Biochemist: A methionine on one of the target's helices sits among the antibody's hydrophobic side chains, with a glycine-rich loop and several lysines nearby. The target is a polyhydroxyalkanoic acid system protein from Myxococcia, and the binder is an antibody Fv.

The target sequence is: MAKVVVQQNHSLSPDEAISKIAGFQEMMAKYGVKAKWKGHHADLKGLGVSGSIDVSDSEVVVTLKLGMMAKAAGVDADRLKKSIEKRLGPALSDG

The starting design is: VH: QVQLVQSGAEVKKPGASVKVSCKAFGYNFTGVFIHWVRQAPGQGLEWVGWILMSRGSTNYAQKFQGRVTMTRDTSISTAYMELSRLRSDDTAVYYCARYDLRTPDENIWGQGTMVTVSS VL: DIQMTQSPSSVSASVGDRVTIACRASESVRSYLNWYQQRPGKAPQLLIYAADILLSGVPSRFSGSGSGTDFTLTINSLQPEDFATYYCQQSYSTPFTFGGGTKLEIK

How should I read the comparisons?

Structural biologist: Every structure and outcome here comes from computation, and none has been measured at the bench. Each variant is compared with the working design, meaning the best one so far. Residues are numbered sequentially along each chain, without an antibody numbering scheme.

Biochemist: What happens with light-chain Ser91 to Asp?

Structural biologist: It ranks about the same, so serine stays. This CDR-L3 residue only grazes target Leu47 and Met69, and aspartate keeps just the slight touch on Leu47. Nearby, light-chain Phe96 gains packing against target Met68, while light-chain Tyr32 loses a hydrogen bond to the backbone of target Gly67. Position 91 seems too lightly engaged for this replacement to matter.

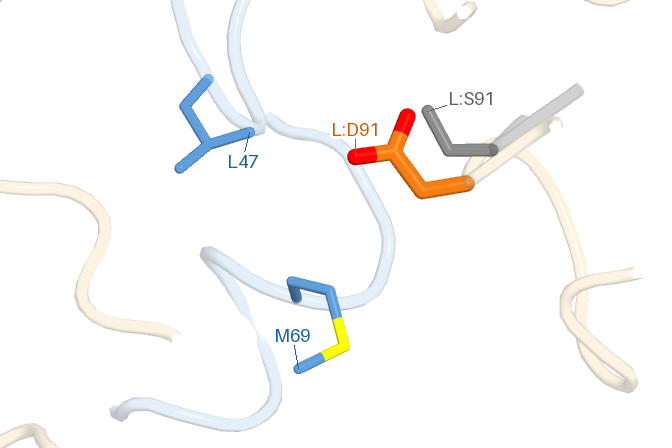
Light-chain Ser91 to Asp, with the old side chain in gray, the new one in orange, and target Leu47 and Met69 in blue. Throughout, dashed lines are the polar contacts of just the one model drawn; the text follows the consensus of the predictions, so the two can differ.

Biochemist: And light-chain Asp52 to Ser?

Structural biologist: Predicted affinity is far lower. In CDR-L2, the aspartate lies against target Lys45 and forms a salt bridge with it. Serine is shorter and neutral, so the likely cause is the lost charge pairing beside a lysine-rich strand. The variant cannot be placed reliably on the target, which leaves serine's own contacts unknown. Aspartate stays.

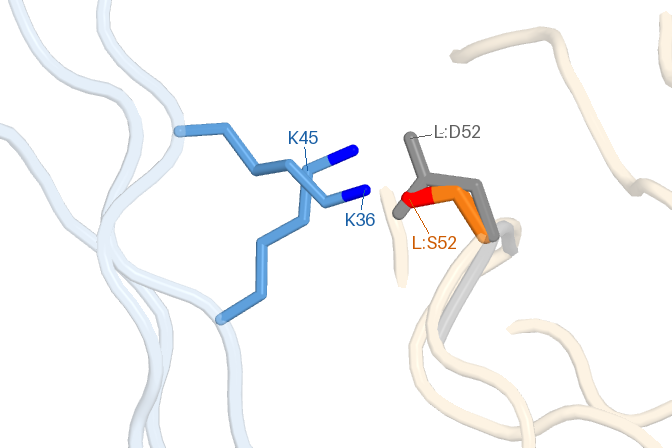
Light-chain Asp52 to Ser, overlaid on the working design's pose, near target Lys36 and Lys45.

Biochemist: What about heavy-chain Gly31 to Met?

Structural biologist: It ranks better and becomes the working design. Glycine in CDR-H1 just brushes target Ala73, and methionine brushes both Ala73 and Val75. A nonpolar side chain plausibly suits that hydrophobic edge, but such faint contacts do not fully explain the gain. Elsewhere, light-chain Ala50 gains a backbone hydrogen bond to target Lys45, and light-chain Tyr32 loses its packing against target Val49.

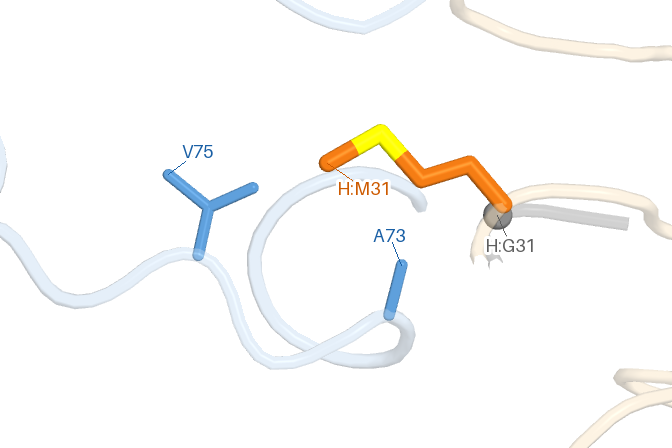
Heavy-chain Gly31 to Met, beside target Ala73 and Val75.

Biochemist: How does heavy-chain Phe33 to Leu fare?

Structural biologist: It ranks far worse. The CDR-H1 phenylalanine covers target Met69, Ala72 and Ala73 on the helix. Leucine is also hydrophobic, but it probably cannot span that surface as a broad ring does. That is an inference from the old contacts, since the variant has no dependable modelled arrangement. Phenylalanine is kept.

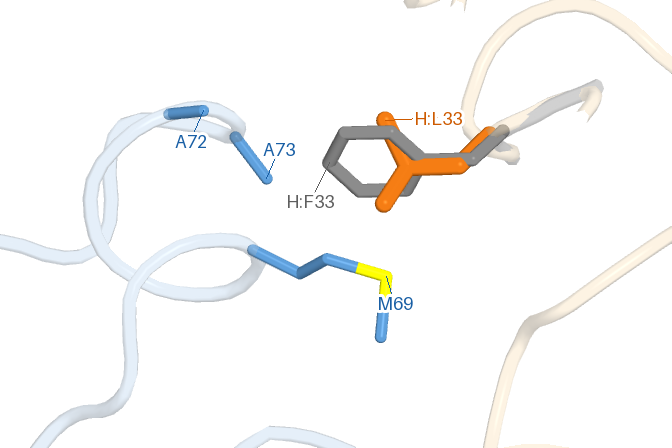
Heavy-chain Phe33 to Leu, superimposed on the working design's pose, with target Met69, Ala72 and Ala73.

Biochemist: What does heavy-chain Leu52 to Asn do?

Structural biologist: It is predicted to destabilize the complex greatly, so leucine stays. This CDR-H2 leucine rests against target Ala73, whereas asparagine makes a hydrogen bond to the backbone of target Ala72. The backbone hydrogen bonds from heavy-chain Arg102 to target Gly32 and from light-chain Ala50 to target Lys45 also disappear. The new polar contact apparently does not repay the lost nonpolar packing and the disturbance elsewhere.

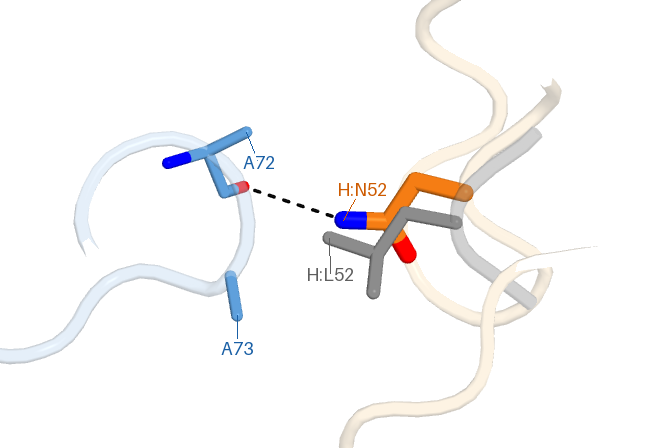
Heavy-chain Leu52 to Asn, next to target Ala72 and Ala73.

Biochemist: And light-chain Thr94 to Ser?

Structural biologist: Predicted affinity is essentially unchanged, and threonine remains. Either residue at this CDR-L3 position lies against target Met68, and in the variant light-chain Phe96 reaches that methionine too. Threonine's extra methyl group looks dispensable.

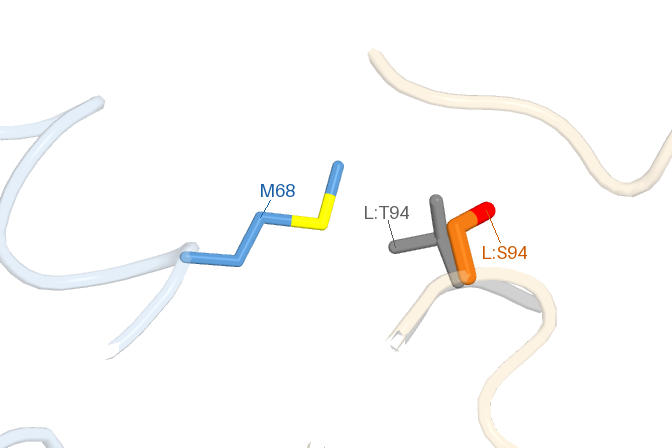
Light-chain Thr94 to Ser, beside target Met68.

Biochemist: What comes of heavy-chain Leu101 to Pro?

Structural biologist: It ranks lower and is set aside. Leucine in CDR-H3 nestles against target Leu47, Met69 and Ala70, linking the loop and the helix. Proline only skims target Tyr31, Leu47 and Gly48. It also restricts the backbone, which may be why neighbouring heavy-chain Arg102 loses its hydrogen bond to target Gly32. New packing elsewhere, including heavy-chain Tyr99 against target Met69, does not seem to replace leucine's fit.

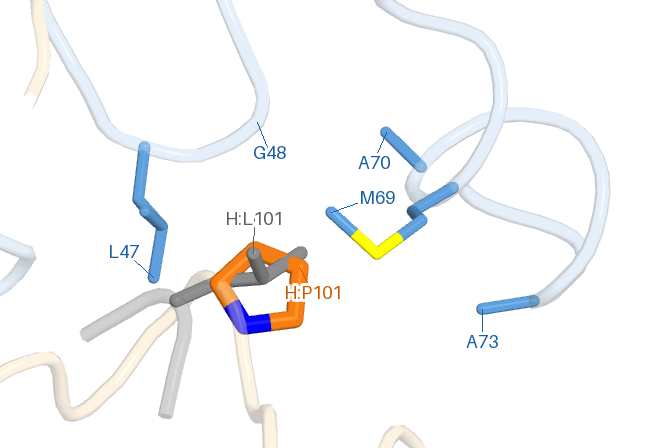
Heavy-chain Leu101 to Pro, among target Leu47, Gly48, Met69, Ala70 and Ala73.

Biochemist: What about light-chain Tyr32 to Arg together with light-chain Tyr49 to Arg?

Structural biologist: The pair ranks far lower, and both tyrosines stay. Tyr32 in CDR-L1 lies against target Met1, Gly48, Ser50 and Gly67, with hydrogen bonds to the target backbone at Ser50, Lys65 and Gly67 and to the Ser50 side chain. Tyr49, in the light-chain framework, covers target Gly46 and Leu47. Flat rings suit the exposed backbone around glycines, while arginines would bring positive charge toward the target's lysines. The variant's placement is uncertain, however, and neither replacement can be blamed separately from this comparison.

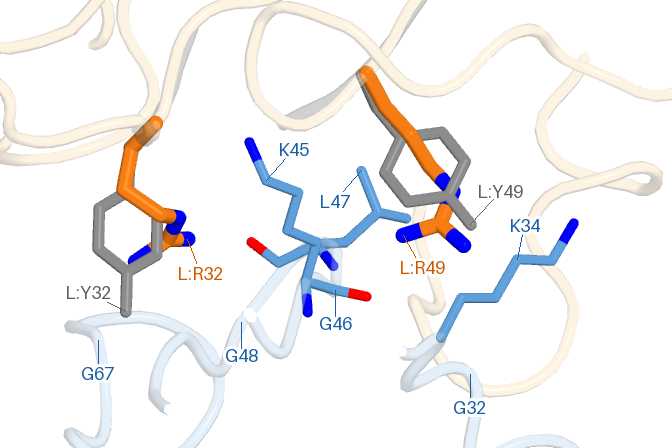
Light-chain Tyr32 to Arg and Tyr49 to Arg, overlaid on the working design's pose, with target Lys45, Gly46, Leu47, Gly48 and Gly67 among the residues drawn.

Biochemist: How about heavy-chain Asp100 to Ile?

Structural biologist: It ranks about level with the working design, which keeps aspartate. Both side chains make only marginal contact with target Leu47 from CDR-H3, so the added hydrophobic surface probably has little to meet. The hydrogen bond from light-chain Ala50 to target Lys45 drops out without an evident cost.

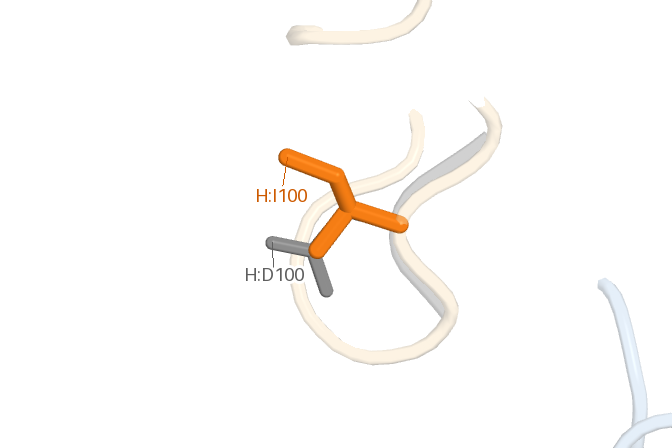
Heavy-chain Asp100 to Ile, with no target residue near enough to be drawn.

Biochemist: And light-chain Tyr49 to Thr?

Structural biologist: Predicted affinity is much lower. Where tyrosine covers target Gly46 and Leu47, threonine scarcely reaches Leu47. Light-chain Ala50 also loses its hydrogen bond to target Lys45, and light-chain Ile53 comes away from target Lys36. This replacement stands alone, so it suggests that the framework tyrosine matters in its own right, probably through the reach of its ring. It stays.

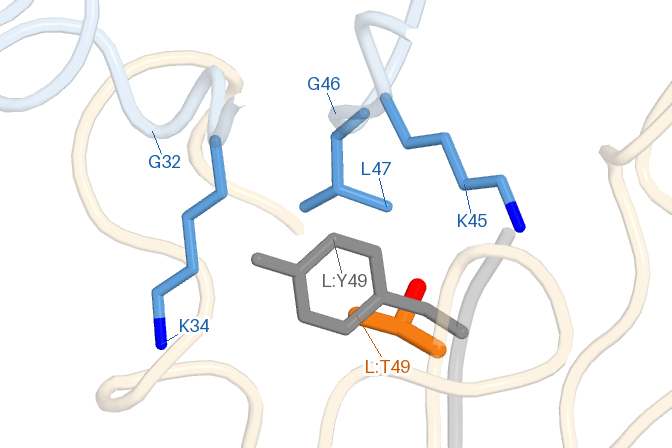
Light-chain Tyr49 to Thr, near target Gly32, Lys34, Lys45, Gly46 and Leu47.

Biochemist: What happens with heavy-chain Leu101 to Met plus light-chain Tyr32 to His?

Structural biologist: Together they are predicted to destabilize the complex severely, and neither is carried forward. Methionine lacks the branched shape that leucine fits against target Leu47, Met69 and Ala70. Histidine is shorter than tyrosine and may miss its hydrogen bonds around target Ser50, Lys65 and Gly67. Either or both could be responsible, and there is no trustworthy structure to show the new contacts.

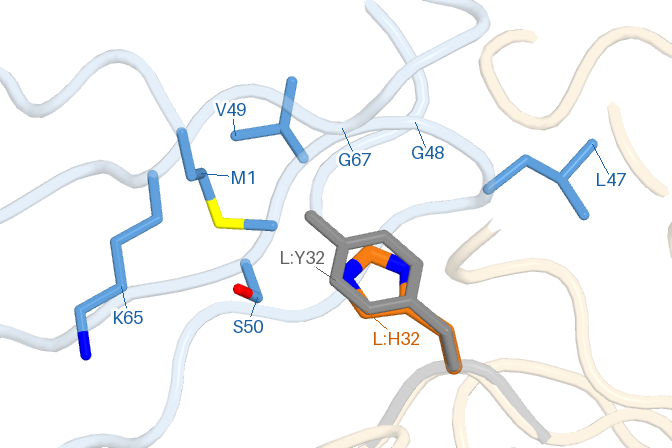
Light-chain Tyr32 to His, superimposed on the working design's pose, with target residues including Met1, Gly48, Ser50, Lys65 and Gly67.

Biochemist: And heavy-chain Leu101 to Tyr?

Structural biologist: It ranks far worse. Tyrosine retains packing against target Leu47 and Ala70 and adds Gly48 and Val75, but gives up Met69. Light-chain contacts with target Lys36 and Lys45 are lost too, as though the larger ring unsettles the neighbouring interface. Taken with proline, this suggests that the position needs a particular size and shape, so leucine remains.

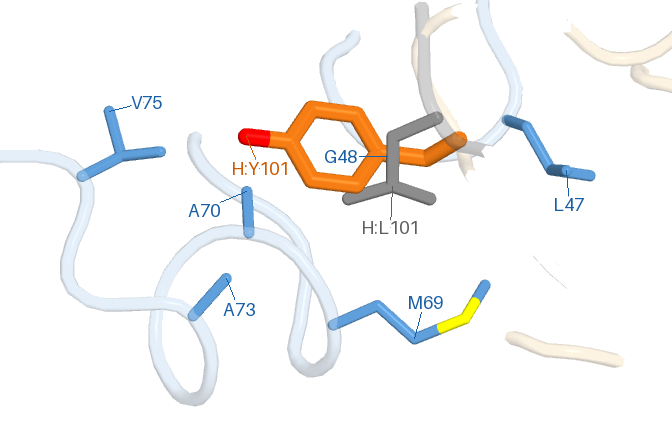
Heavy-chain Leu101 to Tyr, among target Leu47, Gly48, Met69, Ala70, Ala73 and Val75.

Biochemist: What does heavy-chain His35 to Ile do?

Structural biologist: It is predicted to stabilize the complex, and it joins heavy-chain Met31 in the working design. Both residues at this CDR-H1 position only graze target Met69. With isoleucine, heavy-chain Tyr99 settles against that methionine, while light-chain Tyr32 loses its hydrogen bond to the backbone of target Lys65. A less polar setting for the methionine may help, though the direct contacts leave the cause open.

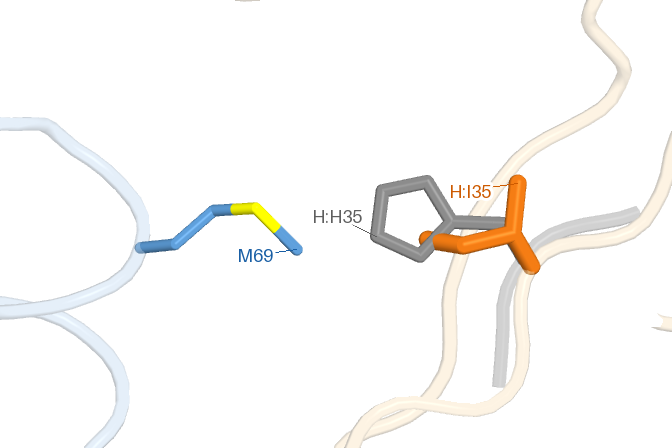
Heavy-chain His35 to Ile, beside target Met69.

Biochemist: How about heavy-chain Asn107 to Thr with light-chain Arg30 to Asp?

Structural biologist: Predicted affinity is higher, and both enter the working design. In CDR-L1, arginine rests on target Met1 but puts a positive charge close to target Lys65. Aspartate instead forms a salt bridge with that lysine. Light-chain Tyr32 also regains hydrogen bonds to the backbone of target Lys65 and Gly67, along with packing against Gly67, while heavy-chain Tyr99 leaves target Met69. In CDR-H3, position 107 just brushes target Leu47 before and after. Turning repulsion into attraction is the more obvious explanation, but no variant separates the replacements, so the gain belongs to the pair.

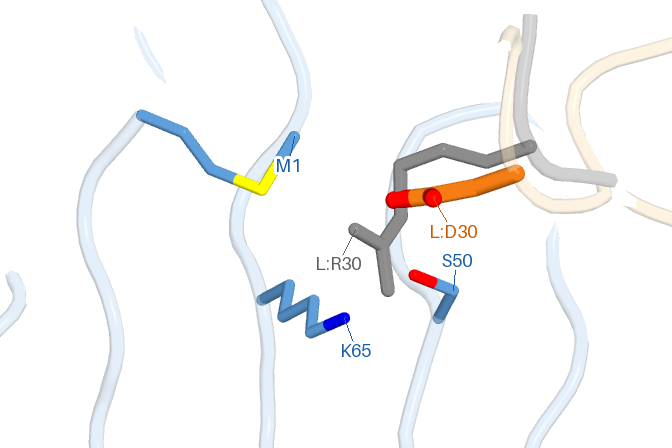
Light-chain Arg30 to Asp, near target Met1, Ser50 and Lys65.

Biochemist: And light-chain Ala51 to Val?

Structural biologist: The ranking hardly moves, so alanine stays. Either residue at this CDR-L2 position has only glancing contact with target Lys45. Light-chain Ile53 gains packing against target Lys34, but the extra bulk brings no clear benefit.

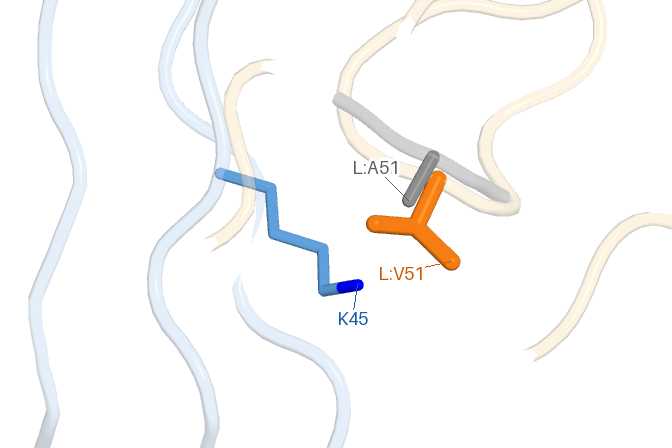
Light-chain Ala51 to Val, beside target Lys45.

Biochemist: Which design ranks highest overall?

Structural biologist: It is the one carrying heavy-chain Gly31 to Met, His35 to Ile and Asn107 to Thr, with light-chain Arg30 to Asp. It ranks far better than the start, and its interface is predicted with confidence.

Its sequence is: VH: QVQLVQSGAEVKKPGASVKVSCKAFGYNFTMVFIIWVRQAPGQGLEWVGWILMSRGSTNYAQKFQGRVTMTRDTSISTAYMELSRLRSDDTAVYYCARYDLRTPDETIWGQGTMVTVSS VL: DIQMTQSPSSVSASVGDRVTIACRASESVDSYLNWYQQRPGKAPQLLIYAADILLSGVPSRFSGSGSGTDFTLTINSLQPEDFATYYCQQSYSTPFTFGGGTKLEIK

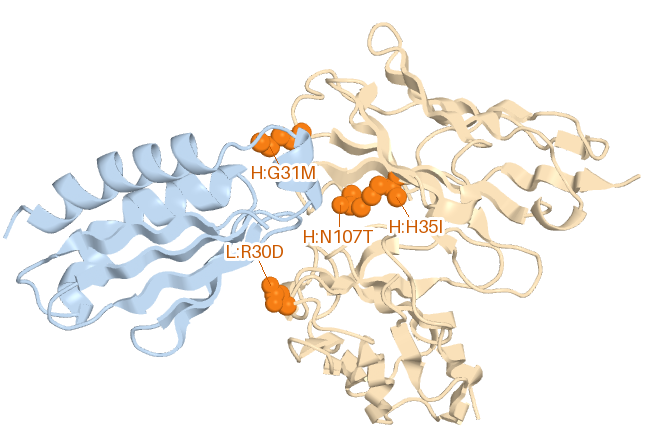
The whole final complex, with the target in pale blue, the binder in pale orange, and side chains that differ from the start as orange spheres.

Biochemist: So what does this target want from a binder?

Structural biologist: The predictions favor closely fitted hydrophobic cover for target Leu47 and the helix bearing Met69, Ala72 and Ala73. That means a broad ring at heavy-chain 33 and leucines at heavy-chain 52 and 101, with nonpolar methionine at 31 and isoleucine at 35 on the margins. Along the target's glycine-rich loop, they favor tyrosine at light-chain 49. Light-chain Tyr32 also looks central because of its hydrogen bonds, although it is only ever replaced alongside another residue.

Facing the lysines, the predictions favor acidic side chains. Light-chain Asp52 pairs with target Lys36 and Lys45 in the final model, and light-chain Asp30, supported as part of a double replacement, pairs with target Lys65. The replacements at light-chain 51, 91 and 94 and heavy-chain 100 make little difference.

The changes to avoid are shrinking the contacting aromatic residues, putting a polar side chain against the helix alanines, placing proline or a bulky ring at heavy-chain 101, and removing negative charge, or probably adding positive charge, beside the target's lysines.